# Shaping a minibinder against a TRAF4-like protein

Our target was a TNF receptor-associated factor 4-like protein from Malacalcyonacea, possibly just one domain of it: MQFPRGPLPHQEPEADYTWKIANFTRKLAQAKSNNDCGDIESEPFFSSHGYKMKLEVYLNEGPRGHSGYMGVYICLMKSDRDGALPWPFTKRYTFVLVDQQDDLSQRQNITYSDVPEGEKEFKRPRQRENVGCGENQFVKHSTLRTRQYIRDHAVYMKIIIDP

Our starting binder had 66 residues: GRYFPTLPEIVAHYRASLRIADEKVARARREEGASPEQLAALRRELVDPAFARFLKMLWEYEQWVA

A model of the two together, with the target as the first chain:
């Protein structure tokens, strides 16, 4: 069964994981002040299919050559379940930065989707984790300050893995 | 996509981080009257994460070139 390619009005797929990034304003400011990439990681989680993963954010890609951007990545992690899963990982993955406005119909989430095409990052992990894969220019810092992407000093990042 | 810096770029980034740490410590000594203990703690707070990130960037580089 194939899901619609575009978003349905006011409907969103269930996320495999939702990451609350607390103290986001302070963390971003600190990364910028120190000229530091500001690498932070979520807790590990399992996709609905059984893949062990974590999310990684580089709050400040400036030191890595992409000034004014935040990058977002998924990292596959070694798990005892791996032998029962297909490899390489080929499922479409979608990052969603939530626009936290109260009126759901007015939310304009920022998303990035990709389908793995045999990258090393998506092979069966041979050690604790693979290098992350994703998007180094996911969102500009100037855009983060618009709408309600940051609310109560927190950001919510979702990951959706296609069935 | 993800950009993987070259080894010289990784080293340069780490050196720049150390330079910023030294500047912040010097400022705290000069302008804020920080004690030697406060200055040492400030430097550790800046340098320890920078070194950890340097090691992570080296690990990523090694995985990418292998």
């Amino acid at each position: 069964m194939q899901f619609p390619r575009g978003p349905l009005p006011h409907q969103e797929p269930e996320a495999d994981y939702t990451w609350k990034i607390a103290n986001f304003t302070r963390k971003l400011a600190q990364a910028k002040s120190n000229n530091d990439c500001g690498d932070i990681e979520s807790e590990p989680f399992f996709s609905s299919h059984g893949y062990k993963m974590k999310l990684e954010v580089y709050l400040n890609e400036g030191p890595r050559g992409h000034s004014g951007y935040m990058g977002v990545y998924i990292c596959l992690m070694k798990s005892d379940r791996d032998g029962a899963l297909p490899w390489p990982f080929t499922k479409r993955y979608t990052f969603v930065l939530v626009d936290q406005q109260d009126d759901l119909s007015q939310r304009q989430n920022i998303t990035y989707s990709d389908v793995p095409e045999g990258e090393k990052e998506f092979k069966r992990p041979r050690q604790r984790e693979n290098v992350g894969c994703g998007e180094n220019q996911f969102v500009k810092h100037s855009t983060l300050r618009t709408r309600q992407y940051i609310r109560d000093h927190a950001v919510y990042m979702k990951i959706i893995i296609d069935p | 996509g993800r950009y993987f810096p070259t080894l010289p770029e990784i080293v340069a980034h780490y050196r720049a981080s150390l330079r910023i740490a030294d500047e912040k410590v010097a400022r705290a000594r000069r302008e804020e009257g920080a004690s030697p203990e406060q200055l040492a703690a400030l430097r550790r707070e800046l340098v320890d994460p920078a070194f950890a990130r340097f090691l992570k960037m080296l690990w990523e580089y090694e995985q990418w070139v292998a």

Let's look at the site. The target offered acidic D36, D39 and E56, a polar stretch from S33 to N35, and a surface around Y58, P63, R64 and V131. The binder met these with an N-terminal loop and two helices. Every structure and every verdict on binding here came from computation, with nothing measured.

## 1. I20F and K56R

We began with I20F and K56R, which were expected to hurt binding. In the first helix, I20 had rested against target N34 and N35. In the second, K56 had formed salt bridges with target D39, E41 and E56. Both replacements were bulkier and may have fitted poorly, but the model could not place this variant reliably.

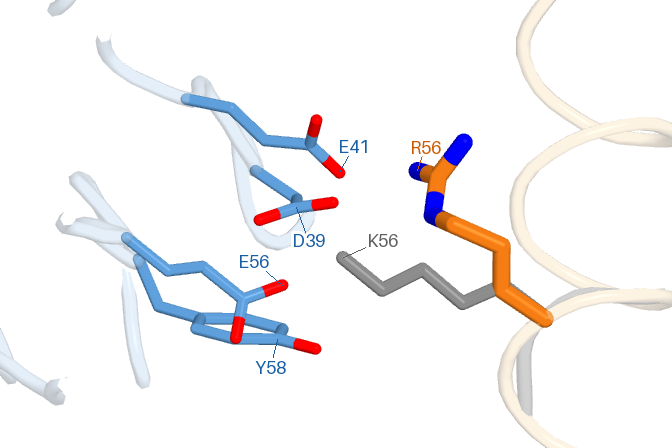
K56R overlaid on the earlier pose, with the old side chain gray, the new one orange, and target D39, E41, E56 and Y58 blue. Throughout, dashed lines are the polar contacts of just the one model drawn; the text goes by what most predictions agree on, which may be fewer bonds.

## 2. R2I and S17T

R2I with S17T was also expected to hurt. Binder R2, in the opening loop, had hydrogen-bonded to target Y58 and the G132 backbone, while S17 only grazed target N35. Isoleucine's side chain cannot form such bonds, a plausible cost, though no dependable pose emerged to confirm it.

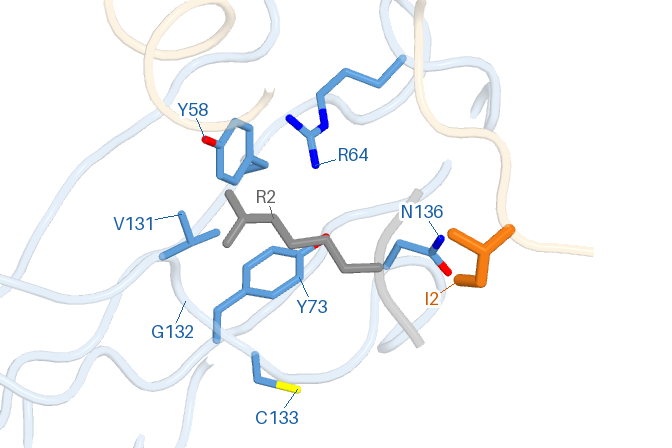
R2I overlaid on the earlier pose, near target Y58, R64, Y73 and G132.

## 3. Y3M and L46Y

For Y3M and L46Y, the expectation was again that they would hurt. Binder Y3 had only brushed target R64, H66 and N136, and L46, in the second helix, had just reached target N34. Such faint contacts did not explain the setback, and the variant's placement was uncertain.

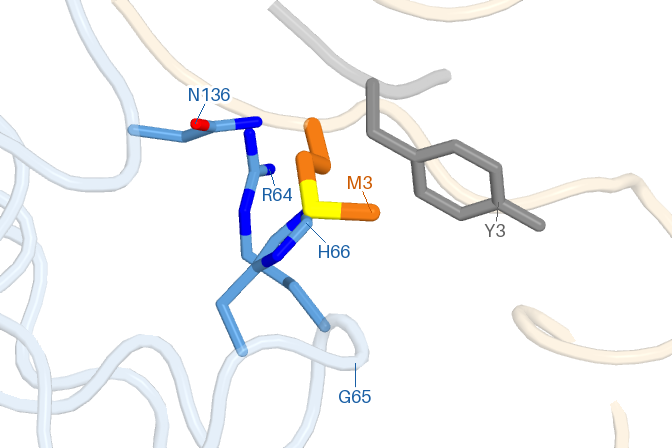
Y3M overlaid on the earlier pose, near target R64, H66 and N136.

## 4. H13L and Q63M

Next came H13L and Q63M, together expected to hurt. In the first helix, H13 had leaned on target P63. Near the end of the second, Q63 had hydrogen-bonded to target Q127 and touched V131. Both changes removed polar groups, but without a trustworthy pose we could not tell which mattered.

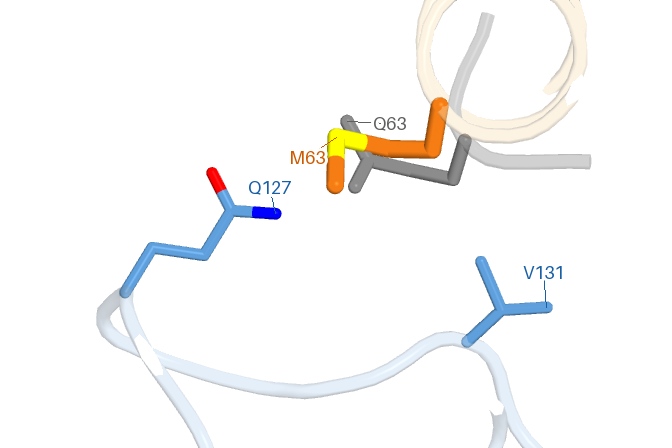
Q63M overlaid on the earlier pose, beside target Q127 and V131.

## 5. R2Q and E60K

R2Q and E60K were expected to hurt binding. Binder E60 had paired with target R64 and hydrogen-bonded to Y58, though it also sat near the like-charged target E56. Lysine would trade one repulsion for another, while glutamine shortened and neutralized binder position 2. No convincing pose was found.

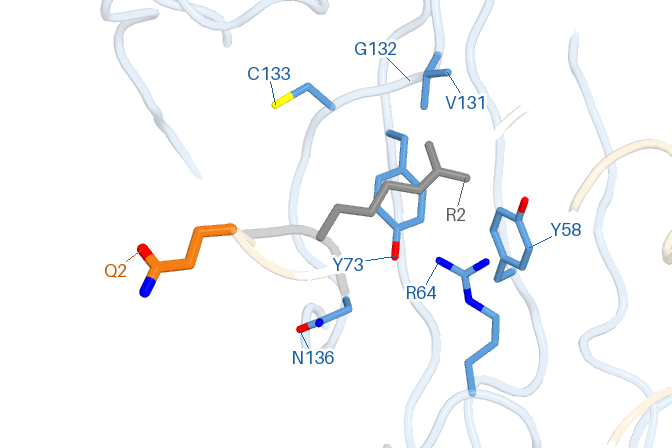
R2Q overlaid on the earlier pose, near target Y58, R64, Y73 and G132.

## 6. F4D, R53F, K56R and Q63E

The combination of F4D, R53F, K56R and Q63E was expected to hurt. Binder F4 and Q63 had both lain against target V131, and R53 had formed a salt bridge with target D36. Putting acids beside a valine and a nonpolar ring among aspartates looked unfavorable, although the complex was too uncertain to check.

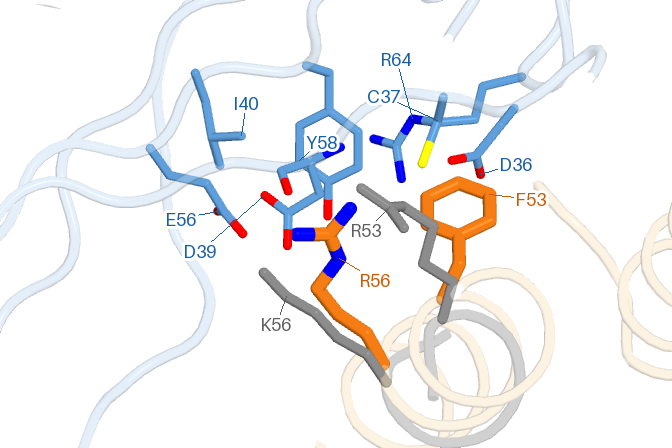
R53F and K56R overlaid on the earlier pose, near target D36, D39 and E56.

## 7. R2F and L46S

With R2F and L46S, the changes were expected to hurt. Phenylalanine could not supply binder R2's side-chain hydrogen bonds, and serine shortened a residue that hardly reached target N34. The variant had no reliable pose, and the starting design remained the running best.

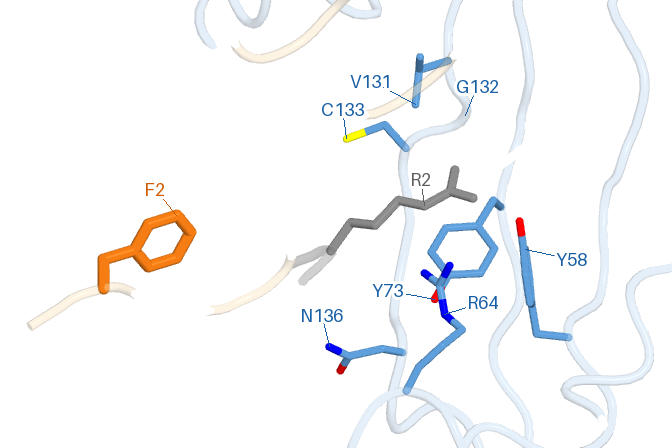
R2F overlaid on the earlier pose, near target Y58, R64, Y73 and G132.

## 8. Y3W, F4Y, P8E and M57F

Y3W, F4Y, P8E and M57F were expected to help greatly, and all were carried into the new running best. Look at binder position 57, in the second helix. Methionine had made no steady contact, but phenylalanine settled against target C37, Y58, P63 and R64. In the opening loop, W3 now packed against target N136, and Y4 reached target R64 as well as V131. Binder position 8 stayed off the interface.

The neighbors adjusted too. Binder P5 and I10 met target P63, and R2 left target Y73 and G132 for E119. Broader packing by the rings probably drove the gain, though no change was tested alone.

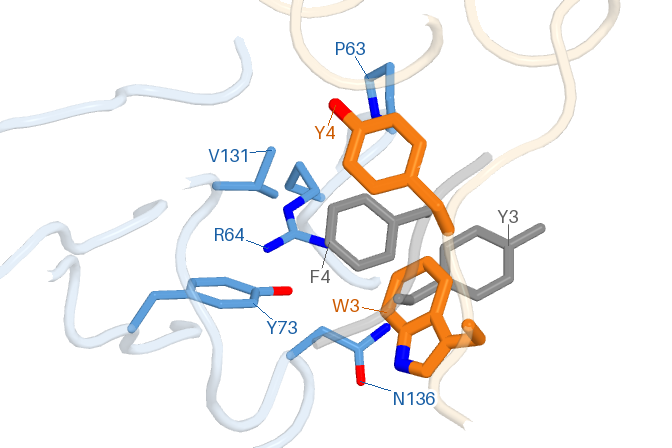
Y3W and F4Y, with the old binder overlaid on the new pose, near target R64, V131 and N136.

## 9. W3Y, H13D, F57A and E60K

W3Y, H13D, F57A and E60K were expected to hurt badly. Alanine gave up the packing of binder F57, D13 lost histidine's hold on target G62 and P63, and binder Y4 and P5 lost their contacts as well. There were gains: Y3 touched target P63 alongside N136, and K60 paired with target E56. Apparently these could not repay the lost packing.

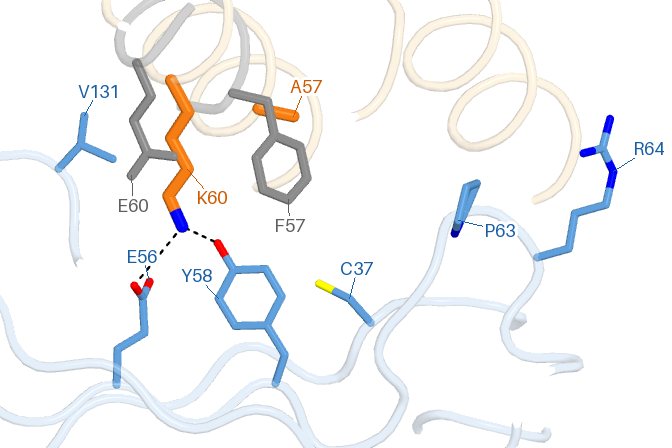
E60K and F57A beside target C37, E56, Y58, P63 and R64.

## 10. W59K and A66D

W59K and A66D, both near the binder's C terminus, were expected to help, and they joined the running best. Binder W59 had rested on target Q127, and the A66 backbone had hydrogen-bonded to target K120. Neither replacement kept a steady contact. Elsewhere, binder R2 gained a salt bridge with target D114 and K56 with target D39, although E60 drew near the like-charged target E129. The benefit may therefore have been indirect.

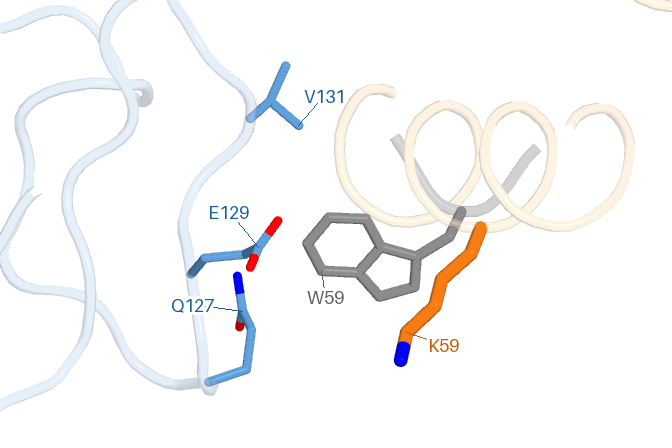
W59K near target Q127, E129 and V131.

## 11. I20V and R53K

The conservative pair I20V and R53K was expected to help, giving us a new running best. The smaller V20 still lay against target N34 and N35. Binder R53 had by now been paired with target D39, and lysine bridged both D36 and D39. That fit to the acidic patch may have outweighed losing the contact with target C37 and binder Q63's hydrogen bond to target Q127.

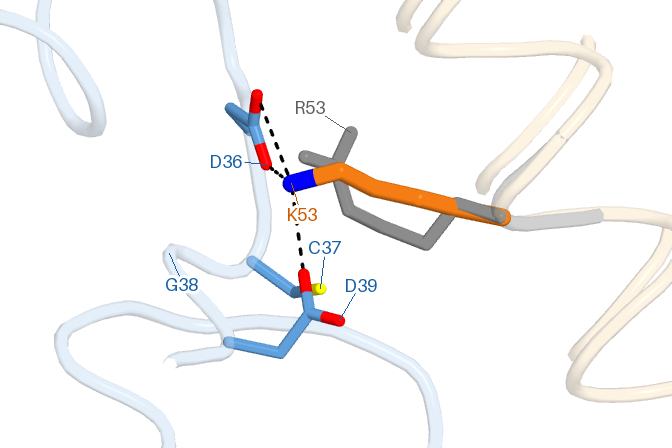
R53K beside target D36, C37, G38 and D39.

## 12. Y4Q and F57R

Y4Q and F57R were expected to do considerable harm. They removed the ring lying against target R64 and V131 and the ring covering target C37, Y58, P63 and R64. Arginine would also bring positive charge toward target R64. Lost aromatic packing was a likely cause, but no credible pose remained.

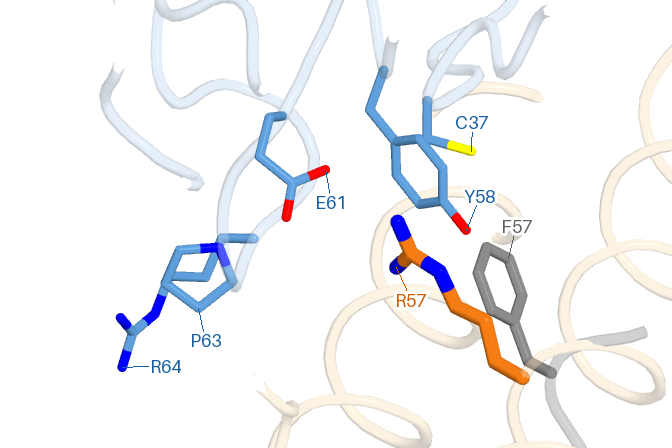
F57R near target C37, Y58, P63 and R64.

## 13. R2K, V20F, K56R and F57A

R2K, V20F, K56R and F57A were expected to hurt severely. Binder R2 had been bridging target D114 and E119, and K56 had been bridging target D39 and E56. The swaps preserved charge but altered reach, while position 20 grew and position 57 lost its ring. With the pose unresolved, we could not divide the blame.

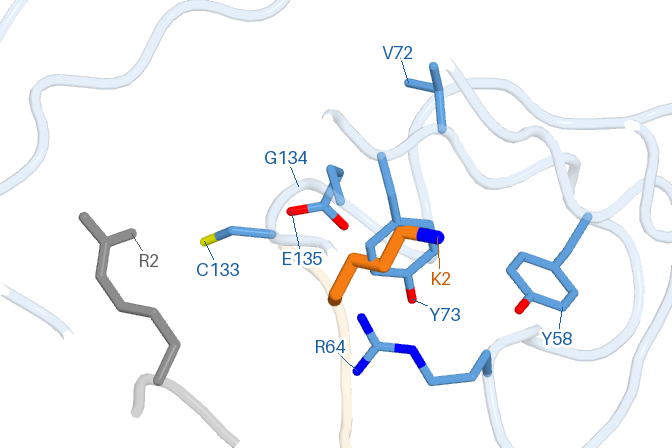
R2K overlaid on the earlier pose, near target Y58, R64, Y73 and C133.

## 14. G1S and K56E

For G1S and K56E, the expected harm was large. Binder G1 had only skimmed target E119 to E121, and serine made no steady contact. The new glutamate kept the hydrogen bond to target Y58, but lost lysine's salt bridges and faced target D39 with like charge. The binder shifted, and its R2 let go of target D114 and E119. Charge reversal seemed the likelier culprit.

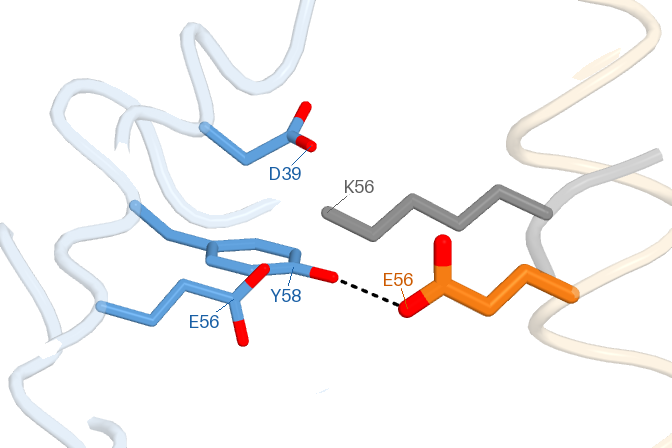
K56E beside target D39, E56 and Y58.

## 15. W3S, Y4F, V20P and Q63N

W3S, Y4F, V20P and Q63N were expected to hurt substantially. The binder took a different pose. Its position 3 left target N136, position 4 moved from target R64 and V131 to H66, position 20 moved from target N34 and N35 to D39, and position 63 lost target Q127. Proline may have disturbed the first helix just as the loop lost its largest ring.

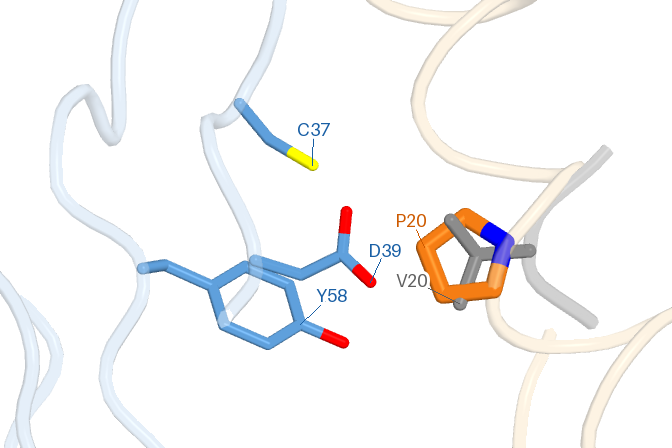
V20P, with the old binder overlaid on the new pose, near target C37, D39 and Y58.

## 16. P5V, L46F, K53P and E60L

P5V, L46F, K53P and E60L were expected to hurt a great deal. Binder P5 had packed against target P63 and R64, L46 against target N34, and E60 against target V131. Proline at 53 removed the charge serving target D36 and D39 and could have kinked the second helix. The model offered no secure pose to test that idea.

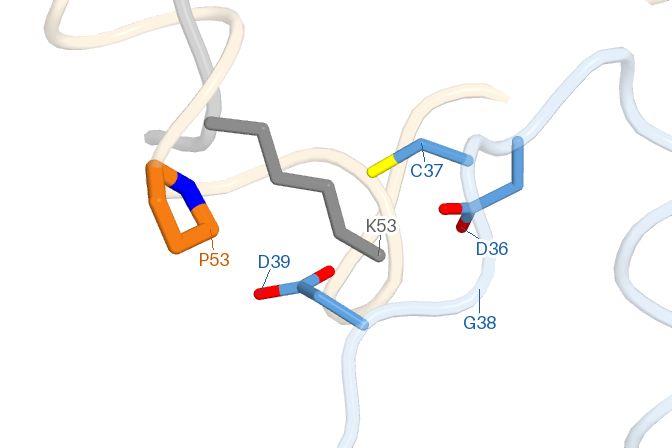
K53P overlaid on the earlier pose, near target D36, C37, G38 and D39.

## What the predictions favor

The best design overall came from step 11 and carried Y3W, F4Y, P8E, I20V, R53K, M57F, W59K and A66D. It had a confidently modelled interface and was predicted to bind far better than the start.

Here is its sequence: GRWYPTLEEIVAHYRASLRVADEKVARARREEGASPEQLAALRRELVDPAFAKFLKFLKEYEQWVD

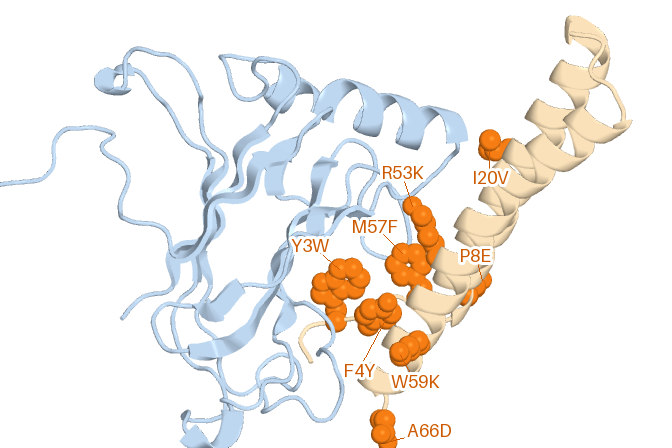
The whole final complex, with the target pale blue, the binder pale orange, and side chains that differ from the start as orange spheres.

So what did this target want? Since changes always came in groups, each preference was an inference. The predictions favored aromatic packing: binder F57 against target C37, Y58, P63 and R64, with W3 on target N136 and Y4 on target R64 and V131. Binder P5, I10 and H13 completed the cover over target P63.

They also favored positive charge facing the target's acids: binder R2 toward D114 and E119, K53 toward D36 and D39, and K56 toward D39 and E56. Beside target N34 and N35, a compact valine suited binder position 20, with K24 hydrogen-bonding to target S33 and N34.

The predictions argued against removing the ring at binder position 57, putting an acid or even arginine at 56, placing phenylalanine at 20, or introducing helical prolines at 20 or 53. Every variant that replaced binder R2 or E60 also fared worse, even though E60 sat near target acids.